# Reading a minibinder interface on a Lysinibacillus NERD domain

An exposed β-strand poses two chemical problems. Its backbone needs hydrogen-bond partners in the right register, and the side chains around it, some oily and some charged, need compatible neighbors. The site here, on a NERD domain-containing protein from Lysinibacillus, offers such strands flanked by helices and loops.

Target sequence: MIIKPYKEASLTLGLRALAKRLDRKHPLFDQISKELLQAEAGEYGEKFIMKQLEKLSLVMKIYVLHNITLRYPLSFQIDIVVITPYEVILVECKNIRGNVELKNRPRQMIRTLETGERRIFHHPEVQLEEYVYNLKKFFN

Starting 64-residue minibinder: MSSERYRVDEDGDVTFRGPRLSDFFIARIPLDDDDDDDDVHFDVIAFDQDNGDVYVVSRRRRPR

The predicted pose of the binder on its target:
């Protein structure tokens, strides 16, 4: 059973419409096009994970919560929370394009674009650890 | 598991290659109230959008 149903992100719809209207030489065209590609990749990922959760629901009762915002002490958003009889599952979907490296020493995520541009991001596993810590505090 | 899209090295570092992978970071928190509440499992799943392949890299325990 899905308590908070999945909805296509309005950002993707807006980016698609904007990209259709922008002149290719507009100063923001490249940025908007990159953001659209990231949003579309996220849609494919979310469809995949929802399909897997439907399969899980055939063998046990689950509750699926989508885009849950918690405030404790700061506001944070969890993409998907699944409640099963045996465990709570947190899922974070990333929309990062390019070659992605997940390093352990130190824990960081490095994205390298086709242009050779590299950017360093916080490791998503660290984000999940923070979510787990905060959730455990809620249920003490 | 064979893939040009995904590799794990000896240190556990993971490389995903190409723009059409979806990455899922998963934490599983047991509800079992036995003795071991700290057994949180972290997984990384990559989905290859071009051919539908799924790659799973599992980790055992969370840091304290």
């Amino acid at each position: 059973m899905i308590i908070k149903p999945y909805k296509e992100a309005s950002l993707t719809l807006g980016l698609r419409a904007l990209a259709k209207r922008l002149d290719r030489k507009h100063p923001l065209f490249d940025q908007i096009s990159k953001e659209l590609l990231q949003a579309e990749a996220g849609e494919y990922g979310e469809k995949f994970i929802m399909k897997q959760l439907e399969k899980l629901s055939l063998v046990m009762k689950i509750y699926v919560l989508h885009n849950i915002t918690l405030r404790y002490p700061l506001s944070f958003q969890i993409d998907i929370v699944v409640i099963t009889p045996y465990e709570v599952i947190l899922v974070e979907c990333k929309n990062i394009r390019g070659n992605v490296e997940l390093k352990n020493r130190p824990r960081q995520m490095i994205r390298t674009l086709e242009t050779g541009e590299r950017r360093i991001f916080h490791h998503p596993e660290v984000q999940l650890e923070e979510y787990v810590y905060n959730l455990k505090k809620f249920f003490n | 598991m064979s893939s040009e899209r995904y590799r794990v090295d000896e240190d556990g570092d993971v490389t995903f290659r190409g723009p059409r992978l979806s990455d899922f970071f998963i934490a599983r928190i047991p509800l079992d109230d036995d003795d071991d509440d700290d057994d949180v499992h972290f997984d990384v799943i990559a989905f290859d959008q071009d051919n539908g392949d799924v790659y799973v890299v599992s980790r055992r325990r969370r840091p304290r």

All structures and binding effects here are model predictions, not experimental findings.

At the start, binder residues 23–31 pair with the target between Lys94 and Tyr86, while binder Val14 and Phe16 pair with target Leu102 and Val100. Each step makes one or more replacements in the template, meaning the best design so far.

## Step 1: p.Phe16Arg/p.Leu31Met

Applied to this binder, p.Phe16Arg/p.Leu31Met is predicted to be neutral for binding. Arg16 gives up target Leu102 but hydrogen-bonds to the backbone of Ile96 and Gly98, while Met31 loses side-chain contact with target Val88. Both keep their backbone pairing, which may explain the tolerance. The template stays.

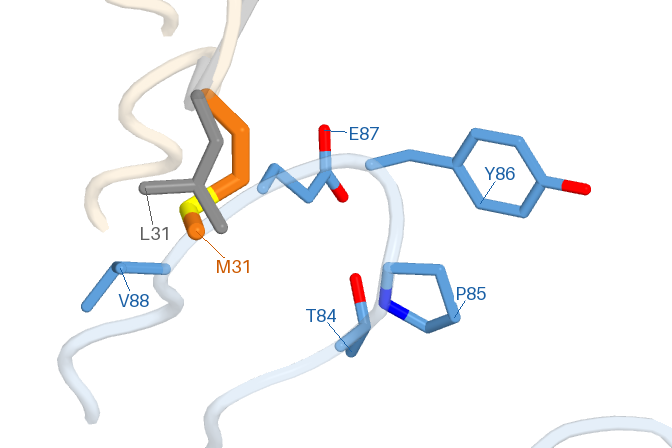
p.Leu31Met beside target Tyr86, Glu87 and Val88, with the old side chain gray, the new one orange and target residues blue. In every panel, a dashed line is a polar contact in that particular model; some don't hold up in repeat predictions, and the text doesn't count them.

## Step 2: p.Phe24Asp

Variant p.Phe24Asp has lower predicted affinity than the template and is set aside. The phenylalanine ring lies against target Gly45, Phe48, Ile49, Val91 and Cys93; with aspartate, the binder cannot be placed reliably. Burying a carboxylate in this nonpolar patch would probably cost too much hydration.

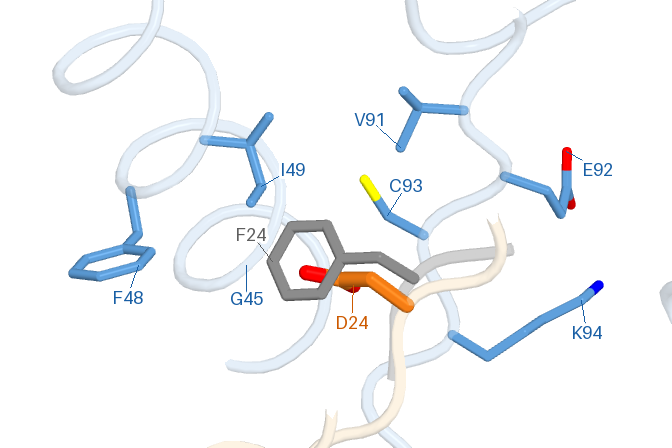
p.Phe24Asp among target Gly45, Phe48, Ile49, Val91 and Cys93.

## Step 3: p.Gly18Gln

Relative to the template, p.Gly18Gln makes an equivalent binder in the model. The loop loses its backbone hydrogen bond to target Asn99, and glutamine finds no lasting partner. Elsewhere, binder Arg60 gains a salt bridge to target Glu129, possibly in compensation. Nothing is carried forward.

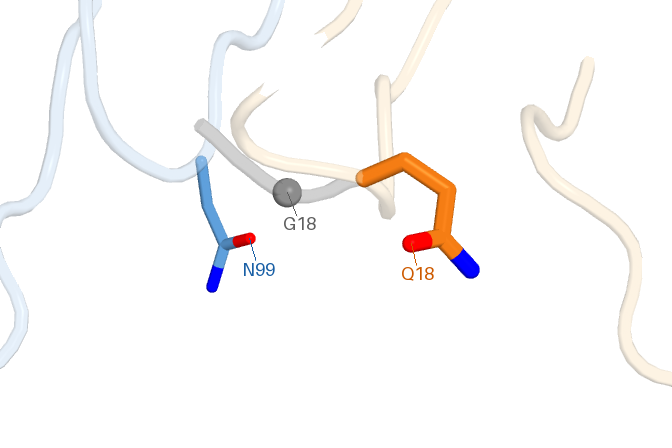
p.Gly18Gln near target Asn99.

## Step 4: p.Ala27Glu/p.Phe42Tyr

The pair p.Ala27Glu/p.Phe42Tyr is predicted to be strongly detrimental and is rejected. In the template, Ala27 and Phe42 both touch Leu128 on a target helix; the variant has no dependable pose. A new charge or hydroxyl could be hard to bury there, but their effects cannot be separated.

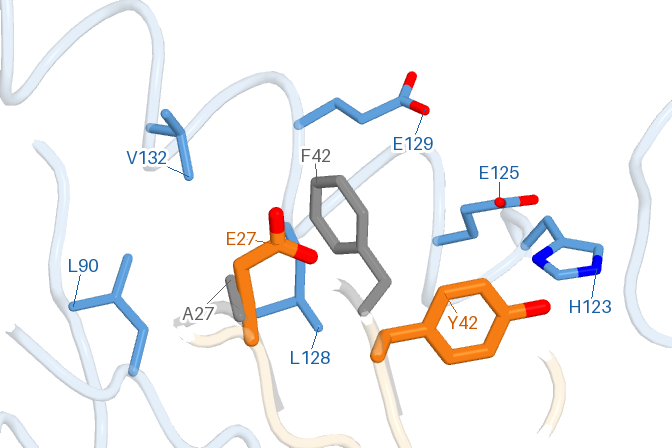
p.Ala27Glu/p.Phe42Tyr near target Leu90, Glu125, Leu128 and Glu129.

## Step 5: p.Asp13Phe

With p.Asp13Phe, computed affinity roughly matches the template, which remains. Aspartate forms a salt bridge with target Lys103 and hydrogen bonds with Asn104. Phenylalanine only leans on Lys103, and the neighboring binder backbone also releases Asn104. These polar contacts seem dispensable, perhaps because water substitutes well.

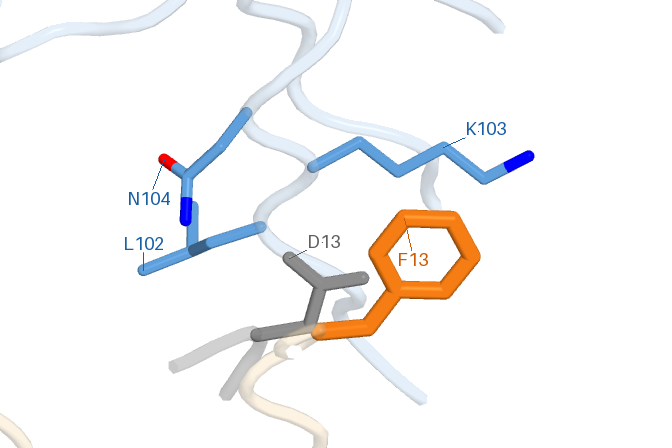
p.Asp13Phe beside target Lys103 and Asn104.

## Step 6: p.Phe24Gln/p.Arg59Ala

Against the template, p.Phe24Gln/p.Arg59Ala gives a comparable predicted binder and is not adopted. Gln24 retains target Ile49, Val91 and Cys93 but loses Gly45 and Phe48, and neither residue at 59 holds a steady contact. Being longer than aspartate and uncharged, glutamine may sit more easily here. New hydrogen bonds from binder Pro19 and Arg20 to target Gly98 and Asn95 may also help.

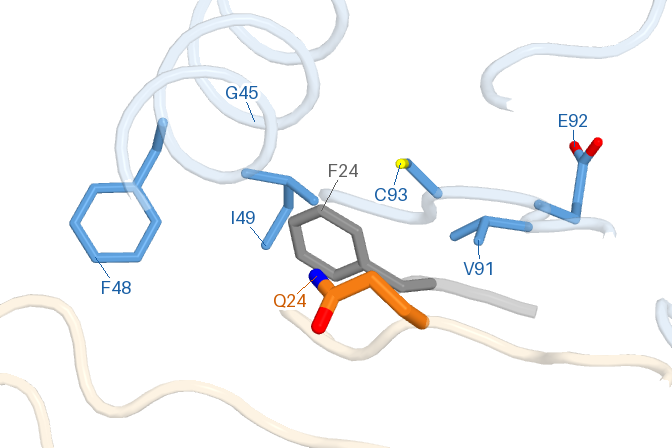
p.Phe24Gln among target Phe48, Ile49, Val91 and Cys93.

## Step 7: p.Gly18Phe/p.Ala27Tyr

Introducing p.Gly18Phe/p.Ala27Tyr is expected to harm binding, so the template stays. Gly18 meets target Asn99 and Ala27 meets Leu90 and Leu128, but the variant's placement is uncertain. Tyrosine may overcrowd the alanine's space, although the loop replacement could contribute.

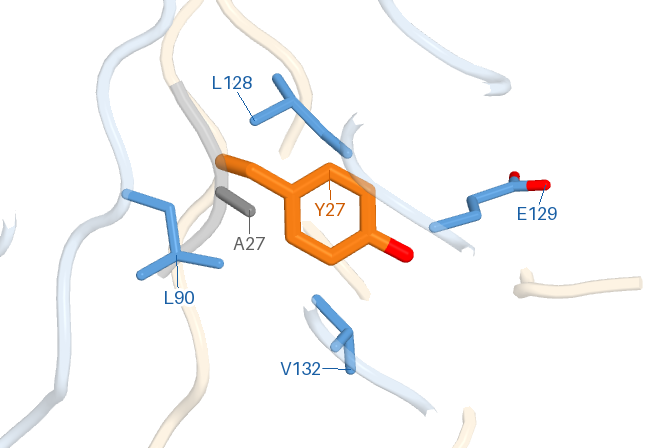
p.Ala27Tyr near target Leu90, Leu128 and Val132.

## Step 8: p.Ile26Leu/p.Ala27Val

Variant p.Ile26Leu/p.Ala27Val lowers modelled affinity and is discarded. Leu26 adds target Ile89 to its Val91 contact, and Val27 reaches the side chains of Leu90 and Val132 as well as Leu128. Binder Val40, however, loses target Val132. The extra bulk may displace existing packing, though neither replacement is isolated.

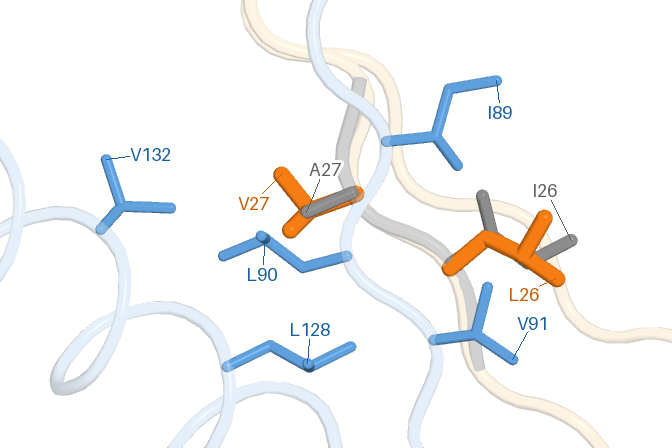
p.Ile26Leu/p.Ala27Val against target Ile89, Leu90, Val91, Leu128 and Val132.

## Step 9: p.Ala27Ser

Relative to the template, p.Ala27Ser makes a poorer predicted binder and is dropped. Serine adds only a hydroxyl beside target Leu128, yet no reliable complex emerges. Together with the glutamate, tyrosine and valine variants, this suggests a space suited to something both small and nonpolar.

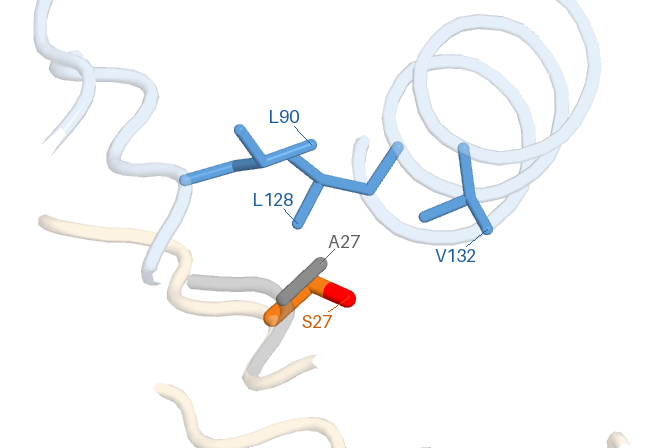
p.Ala27Ser near target Leu90, Leu128 and Val132.

## Step 10: p.Phe16Trp/p.Ile29Gln

Applied together, p.Phe16Trp/p.Ile29Gln is predicted to weaken binding and is not kept. Trp16 preserves the contacts with target Val100 and Leu102. Gln29 keeps its backbone pairing but trades target Leu90 for Lys136, and binder Val40 loses target Val132. Disturbed hydrophobic packing around position 29 is a plausible cause, though tryptophan may share responsibility.

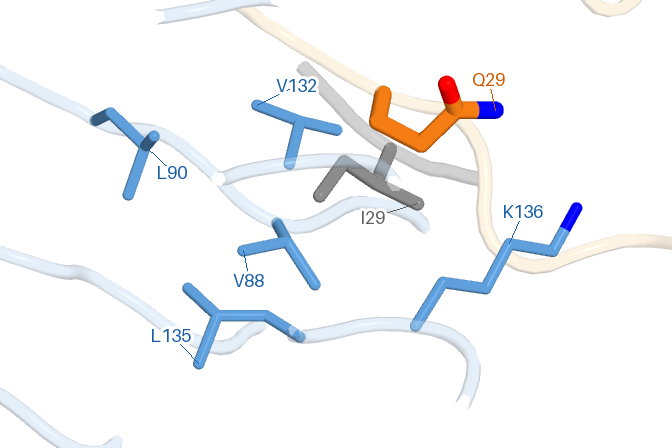
p.Ile29Gln near target Leu90, Val132 and Lys136.

## Step 11: p.Asp11Ser/p.Asp13Ser

For p.Asp11Ser/p.Asp13Ser, predicted affinity is about level with the template, which stands. The serines give up salt bridges to target Arg105 and Lys103, and position 13 loses its hydrogen bonds to Asn104. Again, charge pairing along this edge appears to add little.

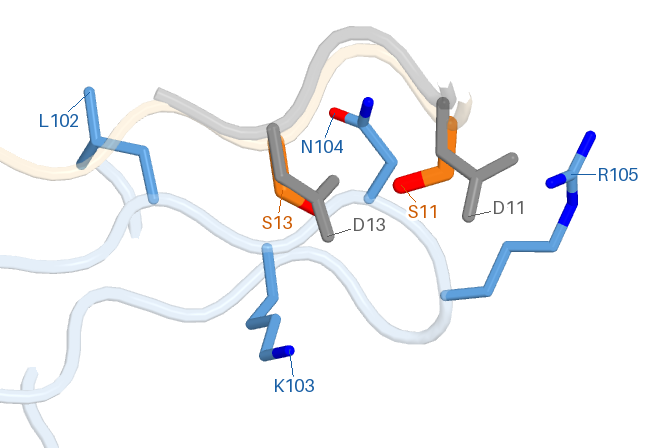
p.Asp11Ser/p.Asp13Ser beside target Lys103, Asn104 and Arg105.

## Step 12: p.Phe24His/p.Leu31Ser

Compared with the template, p.Phe24His/p.Leu31Ser yields a weaker binder in the model and is rejected. The variant lacks a trustworthy pose. Histidine would bring a polar ring to the target's Phe48 patch, and serine would shrink the cover over Tyr86 and Val88. Since the glutamine variant is tolerated, polarity at 24 alone is an incomplete explanation.

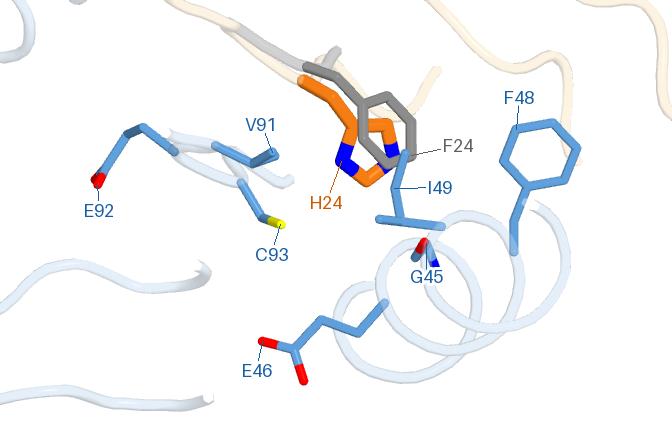
p.Phe24His among target Gly45, Phe48, Ile49 and Val91.

## Step 13: p.Phe42Arg

On its own, p.Phe42Arg is predicted to be detrimental, leaving the template unchanged. Phenylalanine rests on target Glu125, Leu128 and Glu129. Although arginine might seem a match for the glutamates, the model finds no convincing arrangement. The ring probably serves to cover the leucine and the glutamates' hydrocarbon stems.

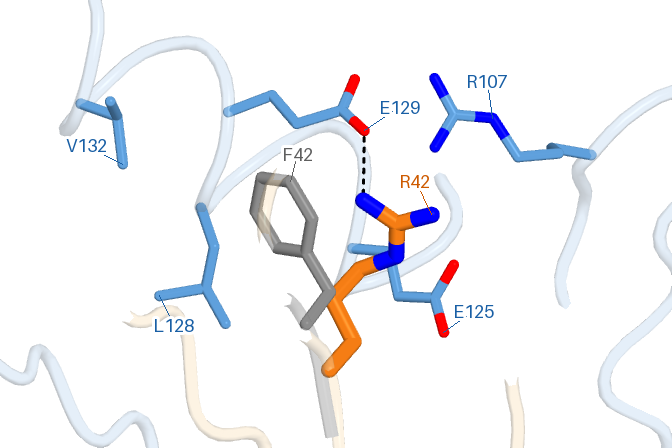
p.Phe42Arg near target Glu125, Leu128 and Glu129.

## Step 14: p.Phe16Leu

Variant p.Phe16Leu has much the same computed affinity as the template and is not retained. Leucine keeps its backbone bond and side-chain contact with target Val100 but loses Leu102. As the arginine variant also suggests, this position does not seem to need a ring.

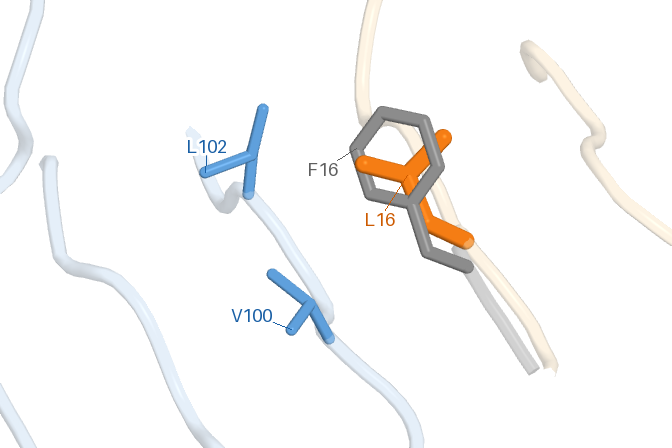
p.Phe16Leu beside target Val100 and Leu102.

## Step 15: p.Asp23Ile

Relative to the template, p.Asp23Ile makes a far better predicted binder and becomes the new template. Aspartate offers only backbone pairing with target Lys94; isoleucine keeps this and adds side-chain contact with Val100. Binder Gly18 and Pro19 gain backbone bonds to target Gly98, although binder Val14 and Phe16 lose their packing against Leu102. The likely benefit is a strand-favoring, hydrophobic side chain replacing a charge near an exposed valine.

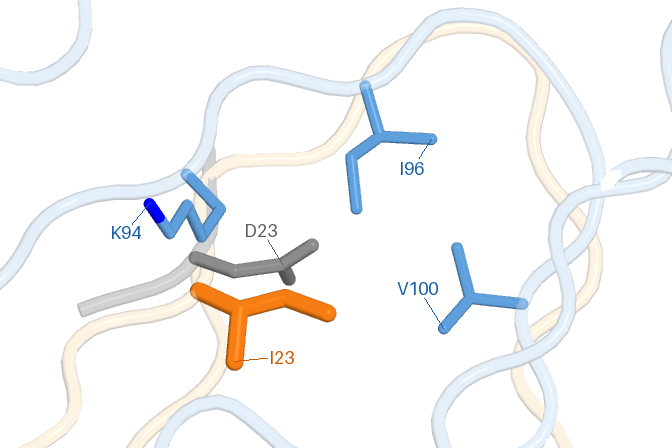
p.Asp23Ile near target Lys94, Ile96 and Val100.

## Step 16: p.Phe25Leu

Applied to the new template, p.Phe25Leu is expected to impair binding and is dropped. Phenylalanine spans target Lys94, Leu102, His123, Pro124 and Glu125, whereas leucine's side chain reaches only Pro124 and Glu125. Binder Ile23 also loses target Val100. The broad ring appears necessary to bridge the target's strands and helix.

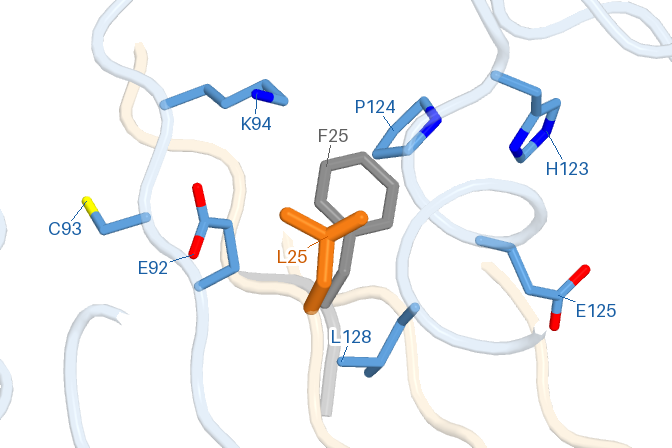
p.Phe25Leu among target Lys94, His123, Pro124 and Glu125.

## Step 17: p.Gln49Ala

With p.Gln49Ala, modelled affinity is essentially unchanged, and so is the template. Alanine still touches target Tyr44, and binder Phe16 regains target Leu102. Glutamine's amide seems to contribute little from this loop.

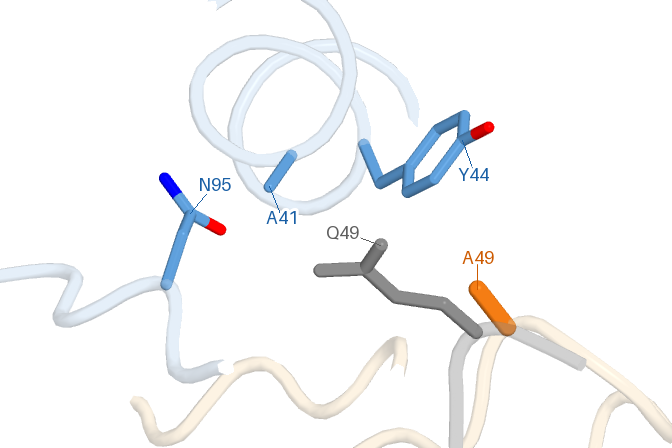
p.Gln49Ala near target Ala41 and Tyr44.

## Step 18: p.Phe47Tyr

Against the template, p.Phe47Tyr gives an equivalent predicted binder and is not taken up. Either ring rests on target Phe48, and the added hydroxyl gains no partner on the target, consistent with the neutral result.

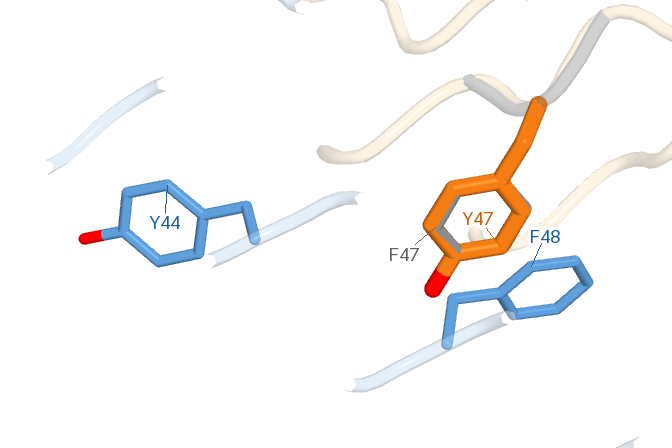
p.Phe47Tyr beside target Tyr44 and Phe48.

## Step 19: p.Phe16Met/p.Gln49His

Applied to this binder, p.Phe16Met/p.Gln49His is predicted to be beneficial, and both replacements are kept. Met16 holds the backbone bond to target Val100 and reaches Leu102, which Phe16 misses in the template. His49 touches target Phe48 as well as Tyr44, and binder Arg20 also settles against Tyr44, while some hydrogen bonds from binder residues 18–19 are lost. A flexible methionine and a ring among aromatics could each improve the fit, but neither can be credited alone.

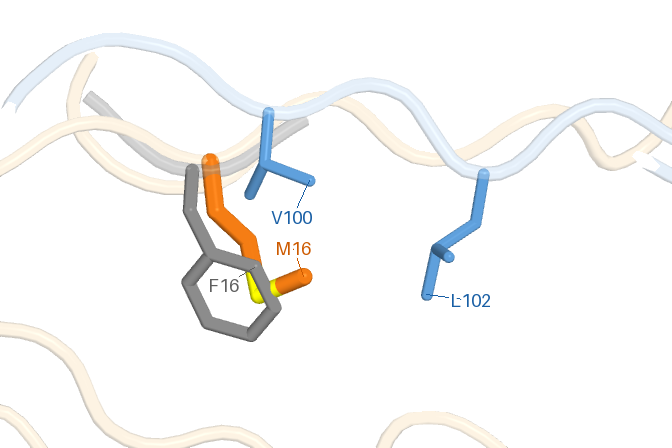
p.Phe16Met beside target Val100 and Leu102.

## What this target wants from a binder

The best design carries p.Phe16Met/p.Asp23Ile/p.Gln49His. It is predicted to bind far better than the start, with a confidently modelled interface.

Final sequence: MSSERYRVDEDGDVTMRGPRLSIFFIARIPLDDDDDDDDVHFDVIAFDHDNGDVYVVSRRRRPR

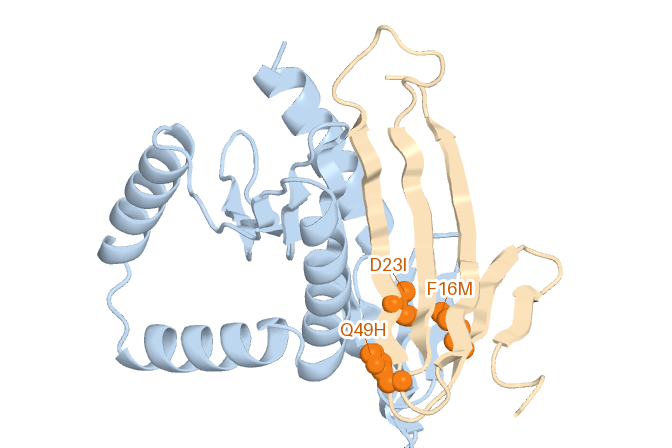
The final complex, with the target pale blue, the binder pale orange and side chains that differ from the start shown as orange spheres.

The predictions favor a paired strand through binder positions 23–31, with side chains fitted closely to the target: isoleucine at 23 against Val100, phenylalanine at 24 on the Phe48 patch, the broad phenylalanine ring at 25 beside Pro124, and alanine at 27 facing Leu90. Phenylalanine at 42 suits the helix around Leu128. On evidence from paired replacements only, they also favor isoleucine at 29, and methionine at 16 together with histidine at 49.

They disfavor aspartate at 23 or 24, leucine at 25, arginine at 42, and polarity or probably added bulk at 27. The salt bridges at 11 and 13 appear optional, and position 47 accepts phenylalanine or tyrosine. Overall, the model prefers nonpolar side chains of the right size along the paired strand, and a longer list of contacts does not by itself predict tighter binding.